# Reading a minibinder's interface with a DJ-1/PfpI family protein

The target is a DJ-1/PfpI family protein from Escherichia coli, possibly just one domain of it.

Target sequence: MKKIAILITDDISVFHLSVPLAIFADIIPDHSLFNVVLCSVQGKTIKTSHGMHITPEYDLSVLRTADMVIVPFWPSPDIVPEPQLTEALREAAQHNATIVSLCLGAYALAYSGLLEALLNKSNFC

Starting binder, 86 residues: GFVRVWRNDDDDVLVITADDDTVIIEIQKKGQRIIVIFLLEYFRPYVLDDNTVVLDDGNSGNVLVIRRDDDGDFRVVVAPASEVFN

Predicted structure:
Amino acid sequence: MKKIAILITDDISVFHLSVPLAIFADIIPDHSLFNVVLCSVQGKTIKTSHGMHITPEYDLSVLRTADMVIVPFWPSPDIVPEPQLTEALREAAQHNATIVSLCLGAYALAYSGLLEALLNKSNFC
Amino acid sequence: GFVRVWRNDDDDVLVITADDDTVIIEIQKKGQRIIVIFLLEYFRPYVLDDNTVVLDDGNSGNVLVIRRDDDGDFRVVVAPASEVFN
């Protein structure tokens, strides 16, 4: 069974949350394949863009044991993630979790340094 | 659609696959696998040259620039649309 951890953040739309839930929890009906869980920074209740409140079961610690981490949303390209979030995303990647983002979620991955591959360069250049 | 496959000397790989509905960016580096998925209903891709693809969300004034440098590095960075498109 694969653990799929979905990160939720303030202002997330129900649509962006629904995509990974539909894929891993609903369309694939064999419940022995995926364990889908929600998390937020410190486990805090999230208010969606249309006023729904969601309290996830987990904080960011679940990312350390997840096989896949999904970041379906990010509120703005100008908002830098808190250090505890970028550290958790980097640690999950180092422990061989597949890190997936949707649409605006890419900004959180970019700020975490996950979307680059830089060769080790000498000081000469 | 289009496909781009970029590899550096450390065998890190970036693959961009675009069809009518989605753009998928897959990065494999140093034992890590990162997948970024865009729905083209919400993002517009622009292929500027062989080494540069831009994803524009149309609303924020910023874009994601996916590019390969002359020295073989590749990255995705956030940049103001005005600096990219002039």

The binder lays its fourth strand alongside a target strand, with R33, I35 and I37 hydrogen bonding, backbone to backbone, to target I99, S101 and C103. On its eighth strand, F74 and V76 pair similarly with target A117 and L115.

All structures and outcomes here are computed, and none has been confirmed by experiment. Mutations are always in the binder, and each design is compared with the baseline, the best design so far.

## The central strand and its surroundings

Problem: On strand 4, R33 rests against target T98, and L39 against target F15 and C103. Is R33T+L39F a good or bad idea for predicted binding?

Solution: A good idea: predicted affinity rises, and this becomes the baseline. Both positions keep their partners, while binder D57 gains contact with target L104. Threonine suits strands and phenylalanine offers more nonpolar surface, but this design cannot separate their effects.

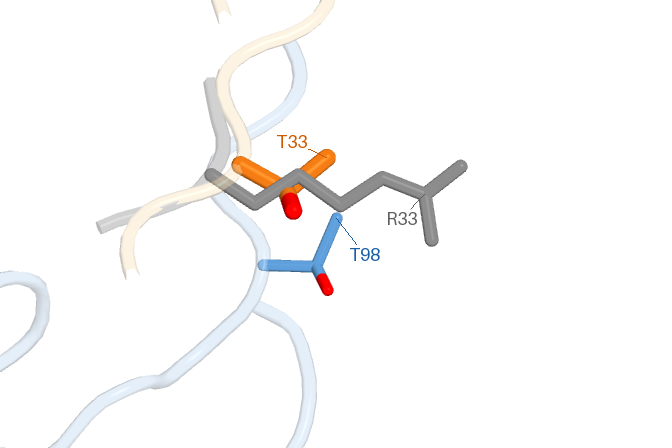
R33T beside target T98, with the old side chain gray, the new one orange and target residues blue. Each close-up shows one of several predicted models, with close polar atoms joined by dashes; the description keeps to bonds found in a majority of the models.

Problem: N8, on strand 1, lies against target L119. Is predicted binding better after N8Q, or not?

Solution: It is far worse. Q8 finds no lasting partner, and binder D12 and I27 lose target A117 and L115. One extra methylene may be enough to unsettle this edge.

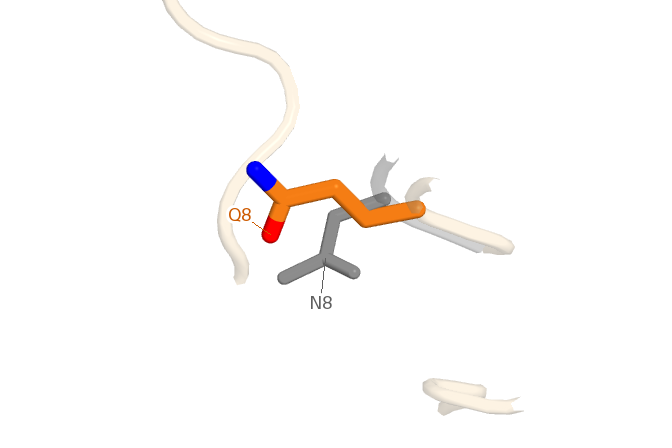
N8Q, with the old binder laid onto the new pose and no target residue close enough to draw.

Problem: L55, on strand 6, grazes target Y107. True or false: L55R strengthens predicted binding.

Solution: False; it gets much weaker. R55 has no steady contact, and binder V36 loses target A106. Despite new backbone hydrogen bonds to target D78 nearby, a charge here probably disturbs nonpolar packing.

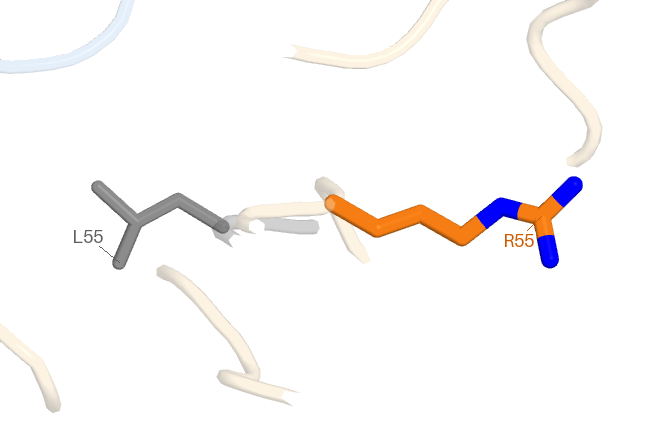
L55R, with no target residue close enough to draw.

Problem: D73, on strand 8, touches target L118 and L119 and hydrogen bonds to the latter's backbone. True or false: relative to the baseline, D73E is predicted to favor binding.

Solution: False; it strongly disfavors it. E73 keeps none of these contacts, and binder N8, D12 and I27 lose theirs. The charge is unchanged, so length is the likely problem.

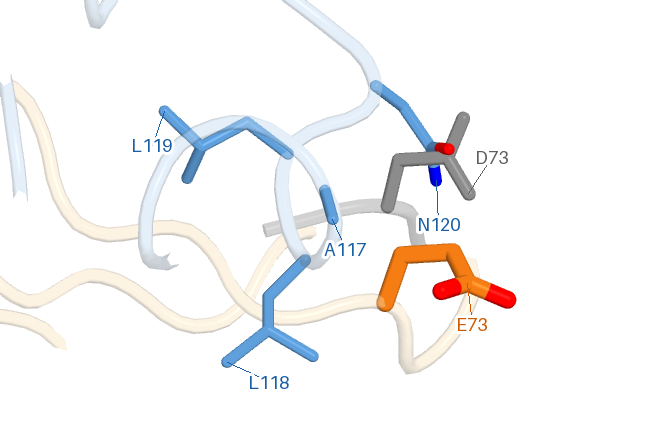
D73E with target A117, L118, L119 and N120.

Problem: Loop residue D9 brushes target L119, while L64, on strand 7, packs against target Y107 and forms a backbone hydrogen bond with it. What is the expected outcome of D9N+L64Y?

Solution: Probably greatly diminished binding. Y64 adds target A106, but N9 loses touch, the binder shifts, and its N8, D12 and I27 come away. Either mutation could be responsible.

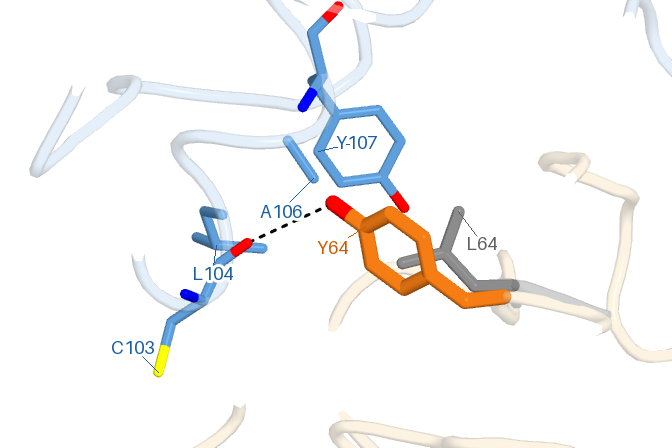
L64Y with target C103, L104, A106 and Y107, the old binder laid onto the new pose.

## The hairpin of strands 3 and 4, and the aromatic patch

Problem: K29, on strand 3, hydrogen bonds to the backbone of target L114 and E116 and touches target A117. Judge K29R: does predicted binding drop?

Solution: No, it climbs, and K29R joins the baseline. R29 keeps both hydrogen bonds, and binder Q32 gains one to the backbone of target A93. Arginine may settle the hairpin, though the contacts give no firm explanation.

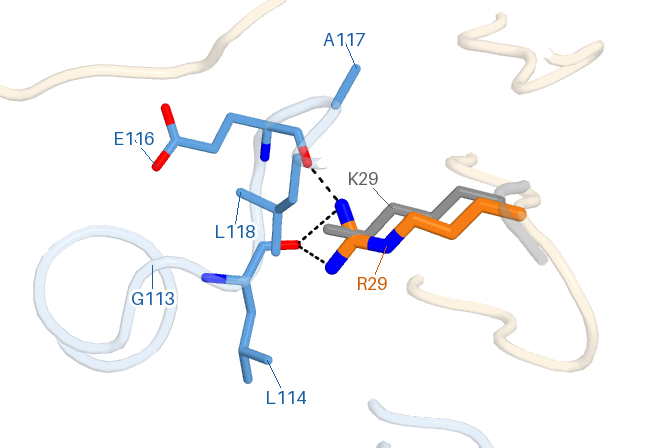
K29R with target G113, L114, E116, A117 and L118.

Problem: F43, on strand 5, sits against target C103 and L104, and loop residue D57 also meets that leucine. Is F43W+D57N a good idea for predicted binding?

Solution: A bad idea; it drops. W43 additionally reaches target Y107, while N57 only skims target L104. The larger ring or the lost charge could be at fault.

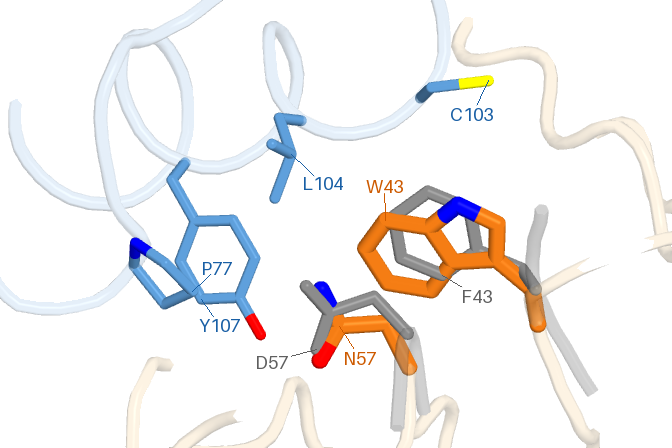
F43W+D57N with target P77, C103, L104 and Y107.

Problem: Y42, in a loop, leans on target F15 and H16. Does Y42L make predicted binding better?

Solution: No, far worse. L42 merely brushes target C103, and binder F39 loses target F15. Leucine probably lacks the reach and flat face to hold this cluster of rings together.

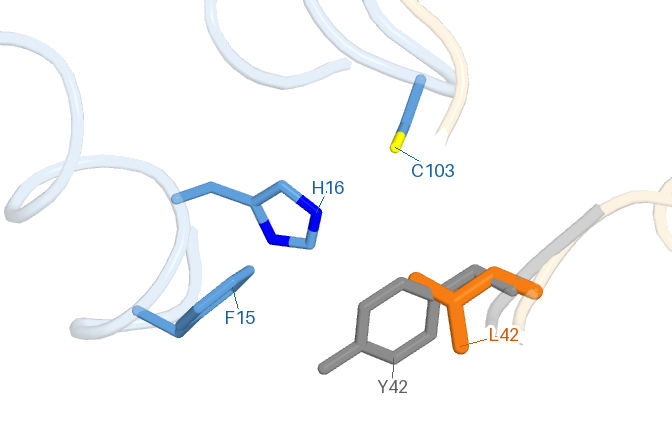
Y42L with target F15, H16 and C103.

Problem: Q32, on strand 4, touches target A93 and hydrogen bonds to its backbone. True or false: Q32R improves predicted binding.

Solution: False; it weakens. R32 keeps the touch but loses the bond. Binder R29 trades its two backbone bonds for a salt bridge with target E116, suggesting that a second arginine rearranges the hairpin.

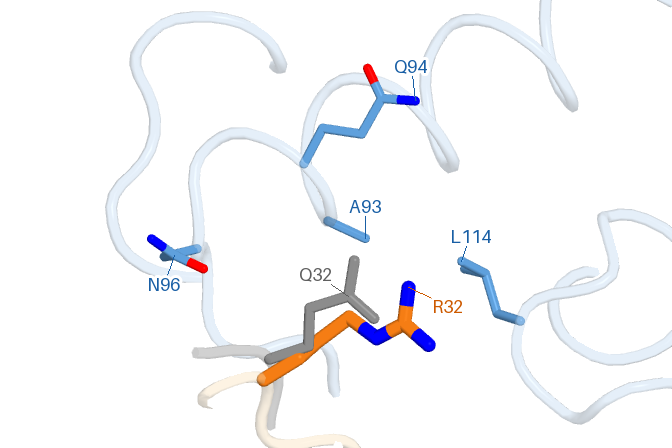
Q32R with target A93, Q94, N96 and L114.

Problem: Loop residue D10 lightly touches target L119 and N120. True or false: D10I is predicted to favor binding.

Solution: False; it is essentially unaffected, and the baseline stays. I10 only grazes target L118, probably burying too little surface to matter.

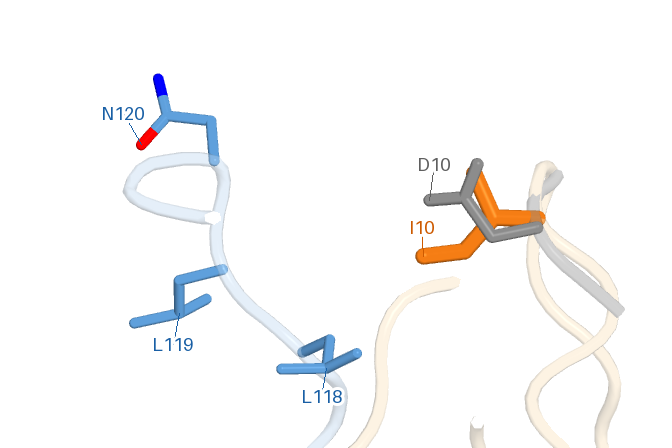
D10I with target L118, L119 and N120.

Problem: G31, in the hairpin turn, brushes target N96, and Y42 rests on target F15 and H16. What should we expect from G31F+Y42F?

Solution: Probably diminished binding. F31 skims target A93 and N96, while F42 loosens its hold on the target rings. The turn may need glycine's flexibility, or the tyrosine hydroxyl may matter.

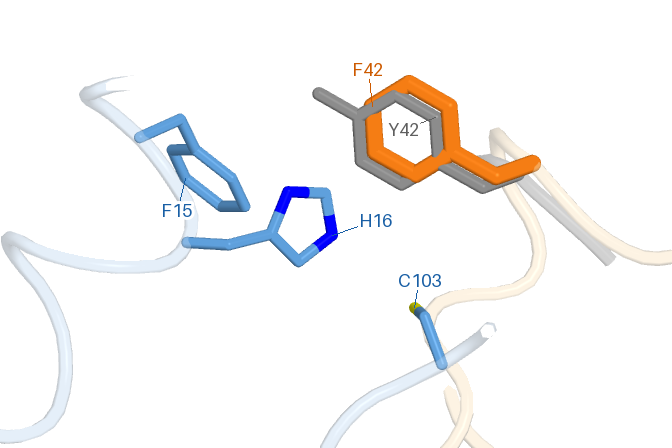
Y42F with target F15, H16 and C103.

Problem: R29 hydrogen bonds to the backbone of target L114 and E116. Judge R29M: does predicted binding fall?

Solution: No, it holds steady, and we keep arginine. M29 gives up the bonds and packs against target A117. Packing may compensate, so those bonds appear dispensable.

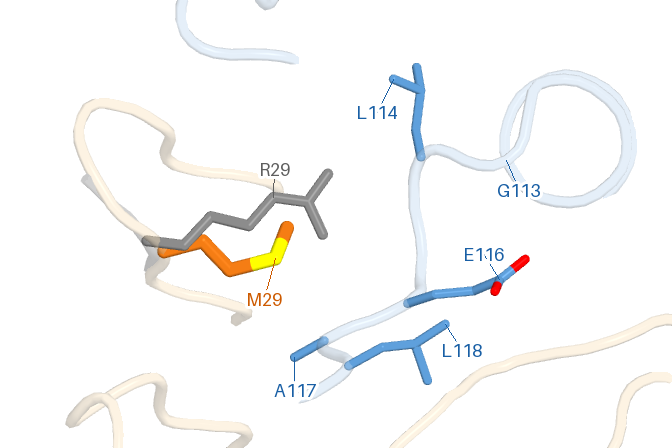
R29M with target G113, L114, E116, A117 and L118.

Problem: F39 now contacts target F15, V19, L102 and C103. Is going back with F39L a good idea for predicted binding?

Solution: A bad idea; it falls. L39 loses target V19 and L102, suggesting that the ring fills this nonpolar hollow better. This supports crediting L39F in our first design, while R33T's contribution remains unknown.

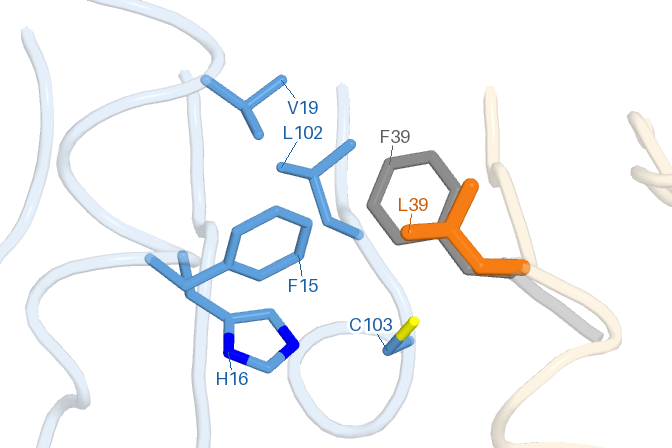
F39L with target F15, H16, V19, L102 and C103.

## The flanking strands, loops and nonpolar hollow

Problem: D69, on strand 7, has no steady target partner, while F74 packs and pairs with target A117. Is predicted binding better after D69N+F74W?

Solution: No, it is much worse. W74 only brushes target L119, and binder V76 also loses its backbone pairing, with target L115. Tryptophan's bulk may pry strand 8 away, although D69N could contribute.

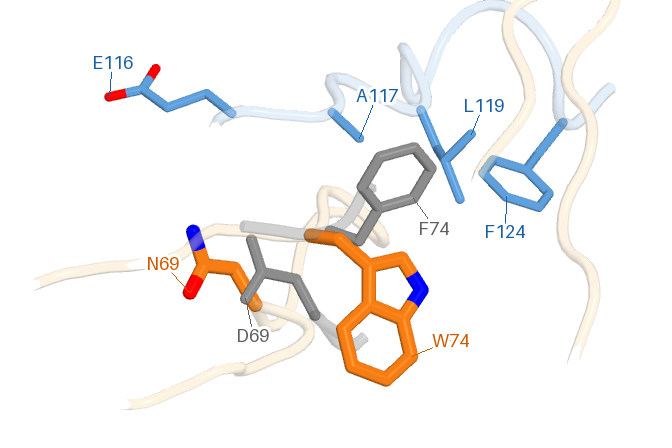
D69N+F74W with target E116, A117, L119 and F124.

Problem: N8 now grazes target A117, and K30, in the hairpin turn, grazes target N96. True or false: N8Y+K30R strengthens predicted binding.

Solution: False; it weakens sharply. Neither new residue holds a contact, the binder shifts, and its I27 and R29 lose their partners. As with N8Q, a larger residue 8 may not fit, but K30R is not tested alone.

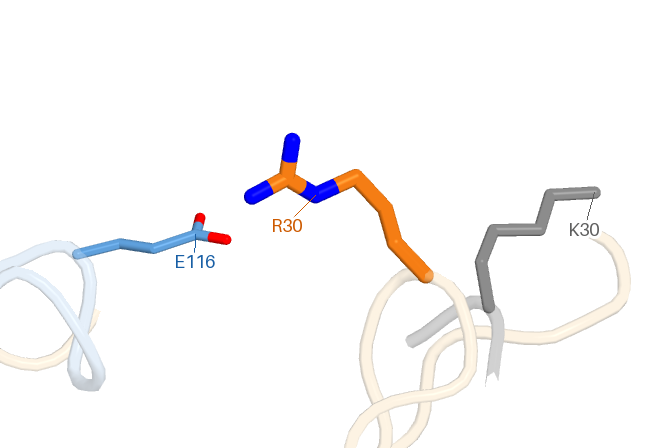
K30R with target E116.

Problem: D10 skims target L119 and N120, and F39 sits among target F15, V19, L102 and C103. True or false: D10N+F39G would favor modelled binding.

Solution: False; it would strongly disfavor it. N10 settles against target L119, but G39 loses every partner. Since position 10 tolerates isoleucine and even leucine costs something at 39, the emptied hollow is the likelier cause.

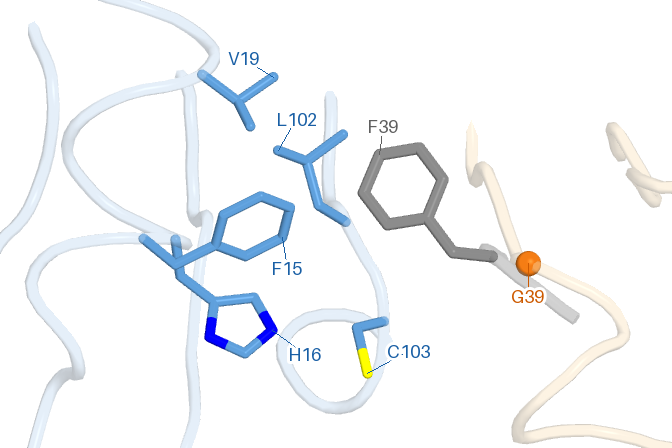
F39G with target F15, H16, V19, L102 and C103.

Problem: N62, on strand 7, hydrogen bonds to target D78 and, through backbone, to target Y107. What is the expected outcome of N62R?

Solution: Probably improved binding, so N62R enters the baseline. R62 lies against target P77 and D78 and forms a salt bridge with the aspartate. Its reach and complementary charge plausibly outweigh the contacts lost.

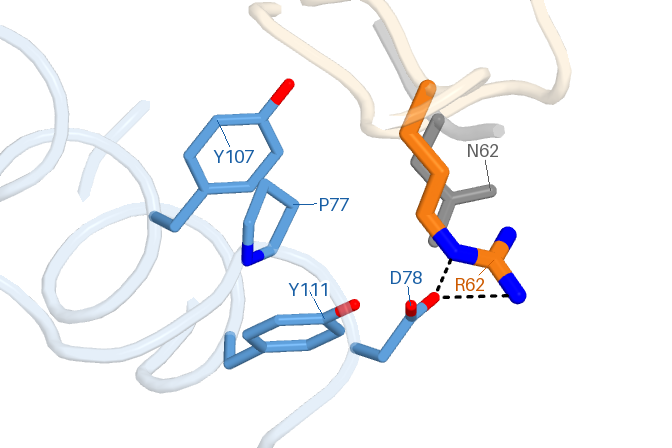
N62R with target P77, D78, Y107 and Y111.

Problem: P45, on strand 5, makes no lasting target contact. Judge P45M: does predicted binding drop?

Solution: No, it stays about level, and the baseline stands. M45 finds no partner either, so this position probably lies outside the interface.

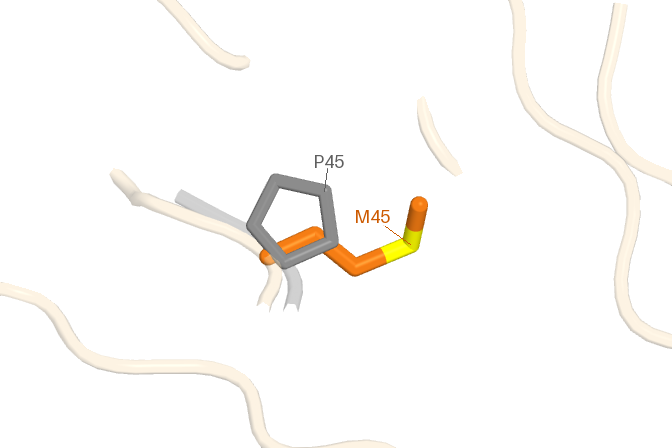
P45M, with no target residue close enough to draw.

## What this target wants

The best design carries K29R+R33T+L39F+N62R. It is predicted to bind far better than the start, with a confidently modelled interface.

Final binder: GFVRVWRNDDDDVLVITADDDTVIIEIQRKGQTIIVIFFLEYFRPYVLDDNTVVLDDGNSGRVLVIRRDDDGDFRVVVAPASEVFN

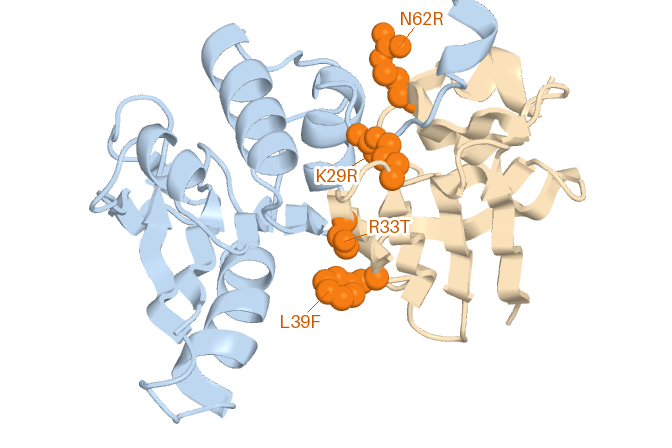
The final complex, target pale blue and binder pale orange, with side chains that differ from the start as orange spheres.

The predictions favor two stretches of backbone pairing: binder positions 33, 35 and 37 along target I99 to C103, and binder F74 and V76 along target A117 and L115. Around these, they favor phenylalanine at 39 for the hollow by target F15, tyrosine at 42 against target F15 and H16, and arginine at 62 facing target D78. At 29, arginine beats lysine, and methionine does about as well.

They disfavor lengthening binder N8 or D73, shrinking F39 or Y42, and placing arginine at 32 or 55. Larger rings at 43, 64 and 74 also fare poorly, though each comes with a second mutation. Positions 10 and 45 appear tolerant of change.